A small helical binder for endonuclease YncB

A tyrosine on an exposed strand marks this site on YncB, a thermonuclease family endonuclease from Rhizobacter sp. OV335. Around it lie further strands, a helix and loops, faced by two helices of a 67-residue minibinder. Every structure and effect described here comes from prediction, not measurement.

Target sequence: MMLRMRWRAGVWLAALLAAGSVQAASGVVTYVTDGDTLWVRVDGASPRAKPKKLRLRGIDAPEHCQAWGPQASEALARRVLHRRVQFETVAQDSYHRSVARVAIDGDDVAAWMVAQGHAWSDHYKRRDGGAYGALETQAKAARRGLFAQPGAIEPRVFRRMHGRCEVIAH

Starting binder: MSDKEYAERVDKILKEGFEFLKKNEGKWKHYFKFQGEVLELYDGSEESLKKMEEALEKFKKKVLEDQ

Structure prediction before any mutation:
């Protein structure tokens, strides 16, 4: 006399695929705060939401109180301000800013900023000159924008020497 | 007021400033200062909107003085 009671617990192992979330979105640029930072009124976002702050991936523009800072900010604004852009948020930085690839009319905004001499290719802890290293080399050879200025220094070096602009300006 | 109404009024203030800037080429320094003041004031209140409108008029005055 064999009594076998079997509970079949069907354990559905849901393989949680950690999909890398690359979100393509669009919106209108409402603010430019410096040469690598802009704010977008995101299409379809809640009216409650403040415009989304985006940092341009792969570049480092002069601080607004640094030499060429105002010119870099003006260049970005002339290109994108009050215009529709497409963007992909690719990370958040340690300051909770959304790091994004931004395009206008299919053109990479960060690439344009470097090519015109308005920003450095971000190569911090990289051996390859960063994503825009070749464009930076070309802009330097052509002496464009900030690369024509005597004693141009990277914003990372400027911040180390002088602190943040808010401290300096007051 | 609703969050939507607030956001729309802020955007109108900024756009009015930008249209004024376009009529006065080369005054970007004054516009960026005005824009920065608007960002600092952004808190959802009626008082902030009044201060933003004051900042807009200050911006226009500085642009005209810098002619």
């Amino acid at each position: 006399m064999m009594l076998r009671m079997r509970w079949r617990a069907g354990v559905w192992l849901a393989a949680l695929l950690a999909a890398g979330s690359v979100q393509a979105a669009s919106g209108v640029v409402t603010y430019v705060t410096d040469g690598d930072t802009l704010w977008v009124r995101v299409d379809g976002a809640s009216p409650r939401a403040k415009p989304k702050k985006l940092r341009l991936r792969g570049i480092d523009a002069p601080e607004h109180c640094q030499a060429w800072g105002p010119q870099a900010s003006e260049a970005l604004a002339r290109r994108v301000l009050h215009r529709r852009v497409q963007f992909e948020t690719v990370a958040q930085d340690s300051y909770h800013r959304s790091v994004a690839r931004v395009a206008i009319d299919g053109d990479d905004v960060a690439a344009w900023m470097v090519a015109q001499g308005h920003a450095w290719s971000d190569h911090y802890k990289r051996r390859d000159g960063g994503a825009y290293g070749a464009l930076e080399t070309q802009a330097k050879a052509a002496r464009r924008g900030l690369f024509a200025q005597p004693g141009a220094i990277e914003p990372r070096v400027f911040r180390r020497m002088h602190g943040r602009c808010e401290v300096i300006a007051h | 007021m609703s969050d939507k109404e607030y956001a729309e009024r802020v955007d109108k203030i900024l756009k009015e400033g930008f249209e004024f800037l376009k009529k006065n080429e080369g005054k970007w320094k004054h516009y960026f200062k005005f824009q920065g003041e608007v960002l600092e004031l952004y808190d959802g209140s009626e008082e902030s909107l009044k201060k933003m409108e004051e900042a807009l008029e200050k911006f226009k005055k500085k642009v005209l003085e810098d002619q």

Each variant carries one binder mutation and is compared with the reference, the best design so far. The starting binder is the first reference.

Problem. Binder D3, in the first helix, rests against target R48 and forms a salt bridge with it. What does D to S at position 3 do?

Solution. Computed binding is essentially unchanged, and the reference stays. Serine still touches R48 without the charge pairing, so the bridge appears dispensable.

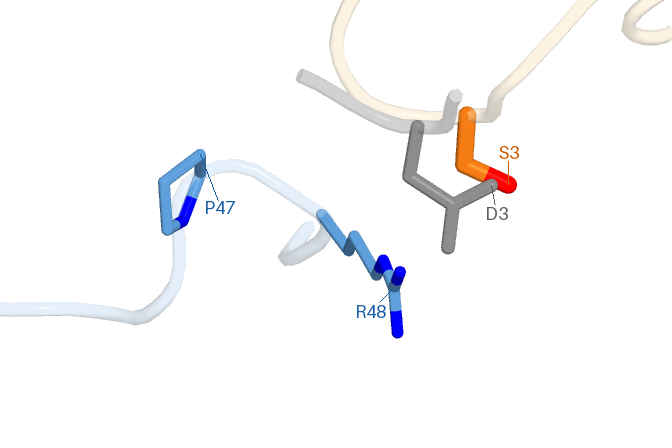
D to S at position 3 beside target P47 and R48, with the old side chain gray, the new one orange and target residues blue. The close-ups each come from a single predicted structure, whose polar contacts are dashed; some don't hold up in repeat predictions, and the text doesn't count them.

Problem. Binder F18, also in the first helix, lies against target L81 and H82. How does F to S at position 18 fare?

Solution. It brings a large predicted loss and is dropped. The binder has no reliable placement, probably because a small polar side chain cannot cover the leucine and histidine.

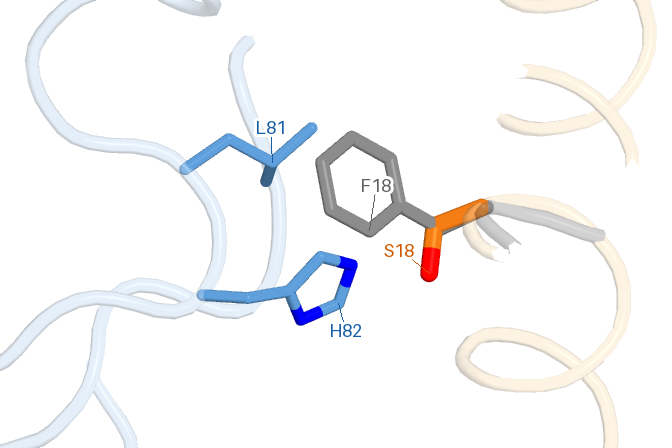
F to S at position 18, laid onto the reference pose, with target L81 and H82.

Problem. Take the same contact with target L81 and H82. What about F to M at position 18?

Solution. The variant scores level with the reference, which keeps F18. Methionine touches both residues, and binder Y42 adds a hydrogen bond to the backbone of target P47. Nonpolar bulk seems to matter here more than an aromatic ring.

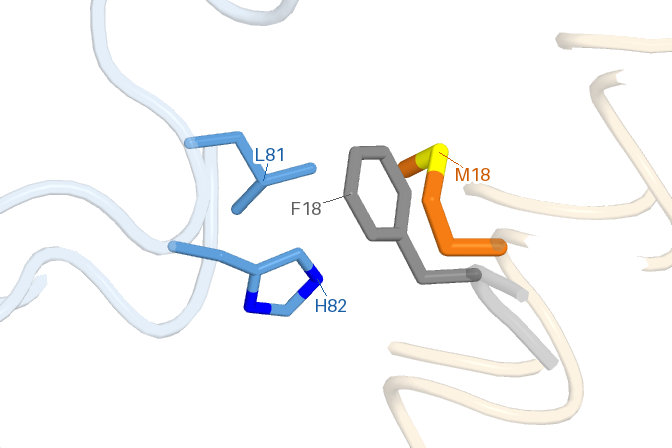
F to M at position 18, with target L81 and H82.

Problem. Binder Y42, in a loop, leans on target K50 and P51. What follows from Y to M at position 42?

Solution. Predicted binding hardly moves, and the mutation is not kept. Methionine makes no lasting target contact, which suggests that the tyrosine's packing contributes little.

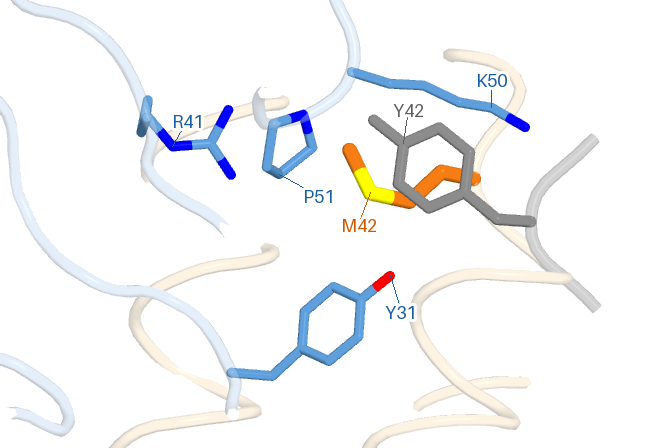
Y to M at position 42, with target Y31, R41, K50 and P51.

Problem. Binder V38, in the second helix, only grazes target Y31. What is the effect of V to G at position 38?

Solution. Computed binding goes down sharply, so valine stays. The variant finds no dependable pose. Such a light contact hardly explains this, but glycine may weaken the helix and leave a hole in the binder's own packing.

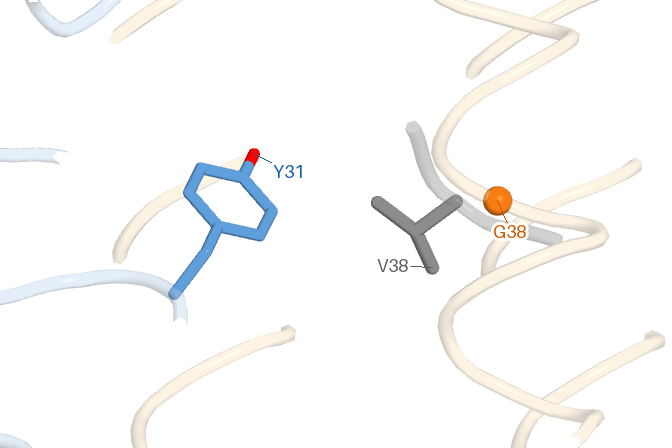
V to G at position 38, laid onto the reference pose, with target Y31.

Problem. Binder D11, in the first helix, forms a salt bridge with target R41. How does D to E at position 11 compare?

Solution. The two designs score about the same, and D11 remains. Glutamate makes the same bridge, so the pairing apparently tolerates an extra methylene group.

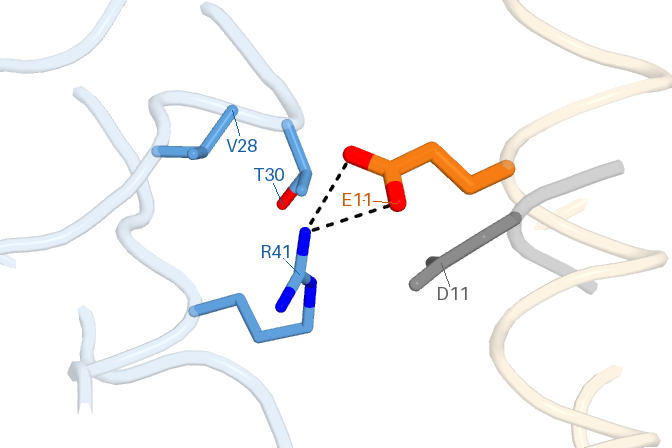
D to E at position 11, with target V28, T30 and R41.

Problem. Binder A7, a turn earlier, brushes target R41 and P47. What happens with A to K at position 7?

Solution. The variant scores far below the reference and is set aside. Its position on the target is uncertain. A long, positive side chain probably crowds this spot and repels R41.

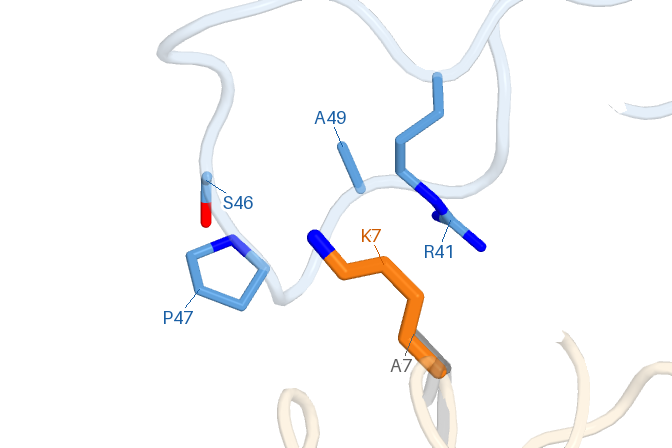
A to K at position 7, laid onto the reference pose, with target R41, S46, P47 and A49.

Problem. Binder L14, in the first helix, sits against target Y31. What does L to E at position 14 bring?

Solution. It brings a predicted loss, and leucine is retained. No trustworthy pose emerges. The likely cost is putting a carboxylate, which prefers water, where a nonpolar side chain covers the ring.

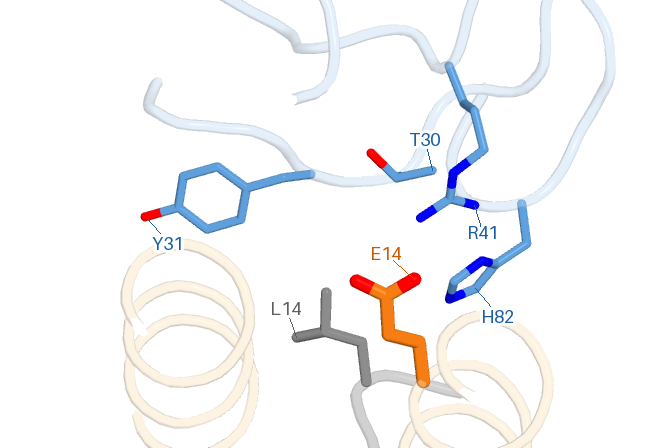
L to E at position 14, with target T30, Y31, R41 and H82.

Problem. Binder Q35, in the second helix, contacts target Y31 and hydrogen bonds to the backbone of target V32. How does Q to V at position 35 score?

Solution. It scores far below the reference, without a settled pose, and is discarded. Valine is shorter and has no side-chain amide, so it probably leaves that backbone group without a partner.

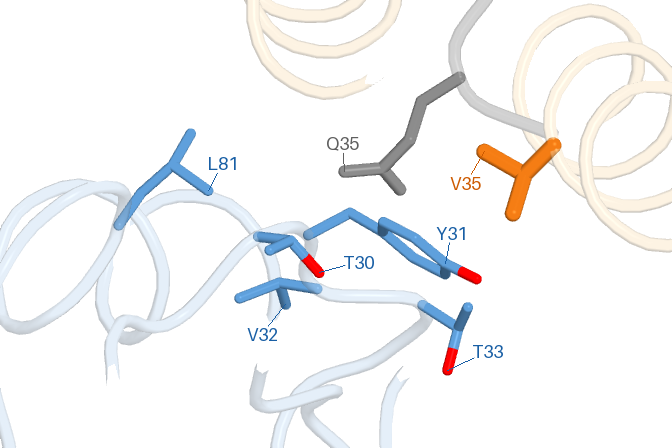
Q to V at position 35, with target T30, Y31, V32, T33 and L81.

Problem. Binder W28, in the second helix, touches target E74, A77, R78 and L81 and hydrogen bonds to E74. What comes of W to F at position 28?

Solution. Computed binding goes down, so tryptophan stays. Phenylalanine still meets E74, A77 and R78, but loses L81 and the hydrogen bond. Its smaller ring and lack of an NH group may both contribute.

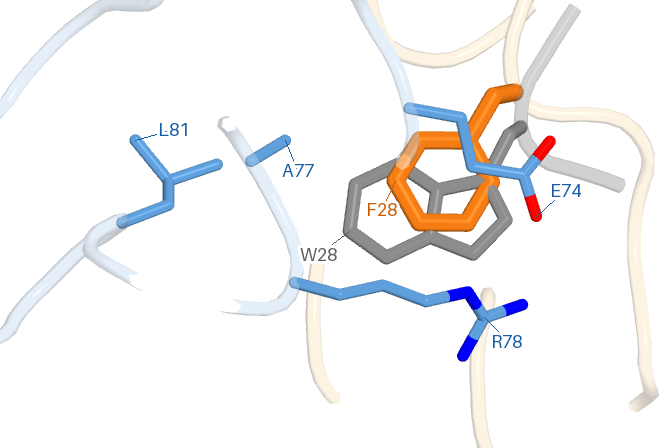
W to F at position 28, with target E74, A77, R78 and L81.

Problem. Binder F32, one turn along, lies on S73, E74 and A77 of the target helix. What does F to W at position 32 do?

Solution. The result is a predicted loss, and the reference stands. The pose becomes uncertain, perhaps because there is too little room for the larger ring.

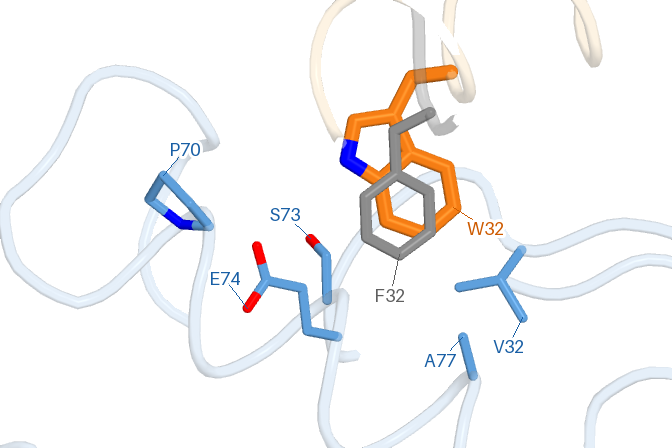
F to W at position 32, with target V32, P70, S73, E74 and A77.

Problem. Return to binder W28 and its contacts with target E74, A77, R78 and L81. How does W to E at position 28 turn out?

Solution. Computed binding drops steeply, with no reliable pose, and the mutation is rejected. Glutamate removes the aromatic surface that even phenylalanine supplies, and its charge may repel E74.

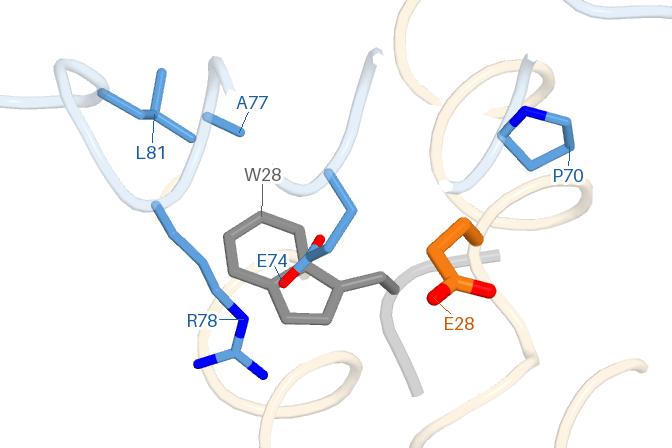
W to E at position 28, with target P70, E74, A77, R78 and L81.

Problem. Consider again binder F32, against target S73, E74 and A77. What is the outcome of F to S at position 32?

Solution. It gives a large predicted gain and becomes the reference. Serine itself has no persistent target contact. Elsewhere, binder K15 reaches target H82, binder F18 reaches target A77, and the backbone of binder G26 hydrogen bonds to target E74, while binder W28 leaves target R78. Removing the ring plausibly lets the binder settle more closely, which also fits the loss with tryptophan.

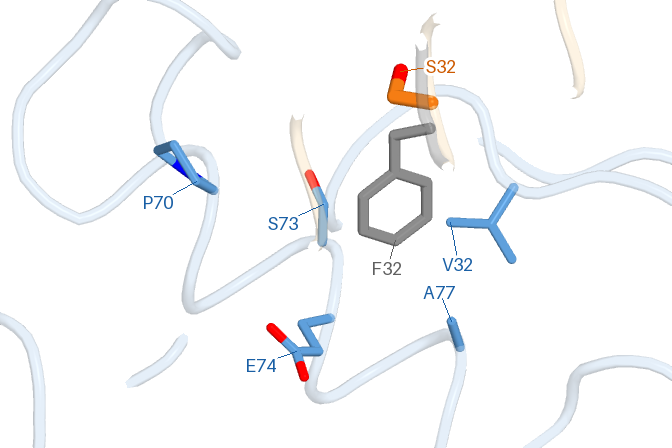
F to S at position 32, with target V32, P70, S73, E74 and A77.

Problem. In the reference, now carrying S32, binder G36 in the second helix has no regular target contact. What does G to K at position 36 change?

Solution. There is no clear predicted gain or loss, and G36 stays. Lysine just skims target Y31, so it probably points mostly into solvent.

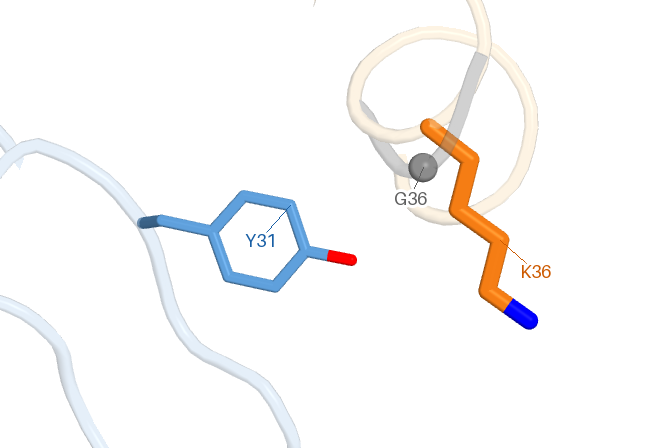
G to K at position 36, with target Y31.

Problem. Binder K22, in the first helix, lightly touches target R78. How does K to Y at position 22 perform?

Solution. The variant scores far below the reference and is not carried forward. Tyrosine does pack against R78, and binder V38 and L39 gain contacts with target Y31 and W39 respectively, while the bond from binder G26 to target E74 disappears. These changes do not readily explain so large a loss.

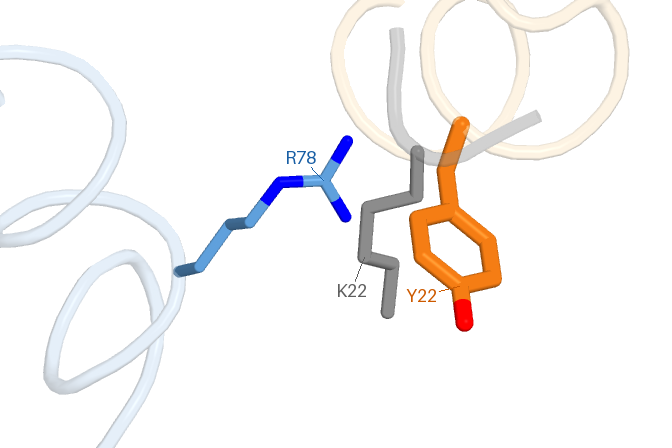
K to Y at position 22, with target R78.

Problem. In the S32 reference, binder Y42 makes only glancing contact with target Y31 and P47. What results from Y to E at position 42?

Solution. Computed binding goes up, and this variant becomes the reference. Glutamate hydrogen bonds to target Y31 and forms a salt bridge with target R41. Binder A7, V38 and L39 gain packing on target R41, Y31 and W39 respectively, although the bond from binder G26 to target E74 is lost. The likely benefit is a carboxylate serving two polar partners, which neither tyrosine nor methionine offers.

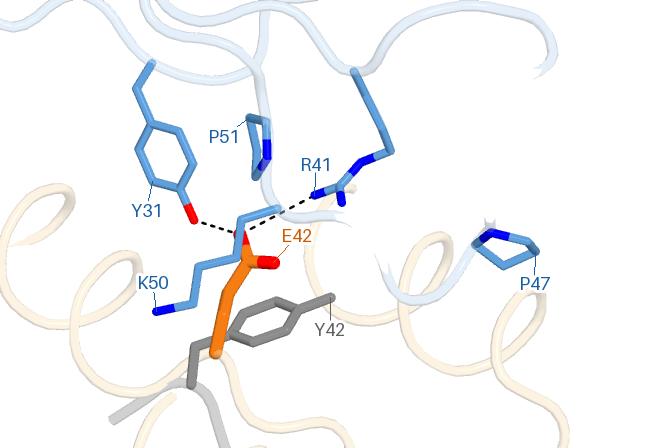
Y to E at position 42, with target Y31, R41, P47, K50 and P51.

The best design combines F to S at position 32 with Y to E at position 42. It scores far above the starting binder, with a confidently predicted interface.

Final binder: MSDKEYAERVDKILKEGFEFLKKNEGKWKHYSKFQGEVLELEDGSEESLKKMEEALEKFKKKVLEDQ

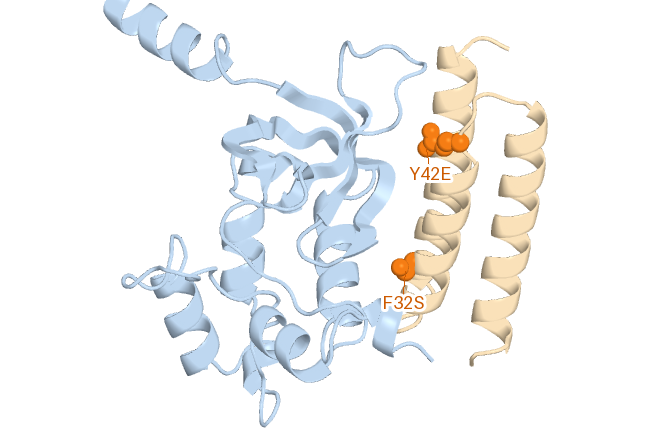
The final complex, with the target pale blue, the binder pale orange and the side chains that differ from the start as orange spheres.

The predictions favor surrounding target Y31 with binder L14, Q35, V38 and L39, with the amide of Q35 bonded to the backbone of target V32. Near target L81 and H82 they favor nonpolar bulk at binder position 18, either phenylalanine or methionine. Against the target helix they prefer tryptophan at binder position 28 and a small serine at 32. In the final model, binder W28 covers target V32, P70, S73, E74 and A77, including the patch that binder F32 occupies in the starting design.

Around target R41, the predictions favor acidic side chains at binder positions 11 and 42 and a small one at 7. Binder positions 3 and 36 tolerate the changes tried. The choices to avoid, by the same predictions, are lysine at 7, glutamate at 14 or 28, serine at 18, tyrosine at 22, phenylalanine at 28, large rings at 32, valine at 35 and glycine at 38.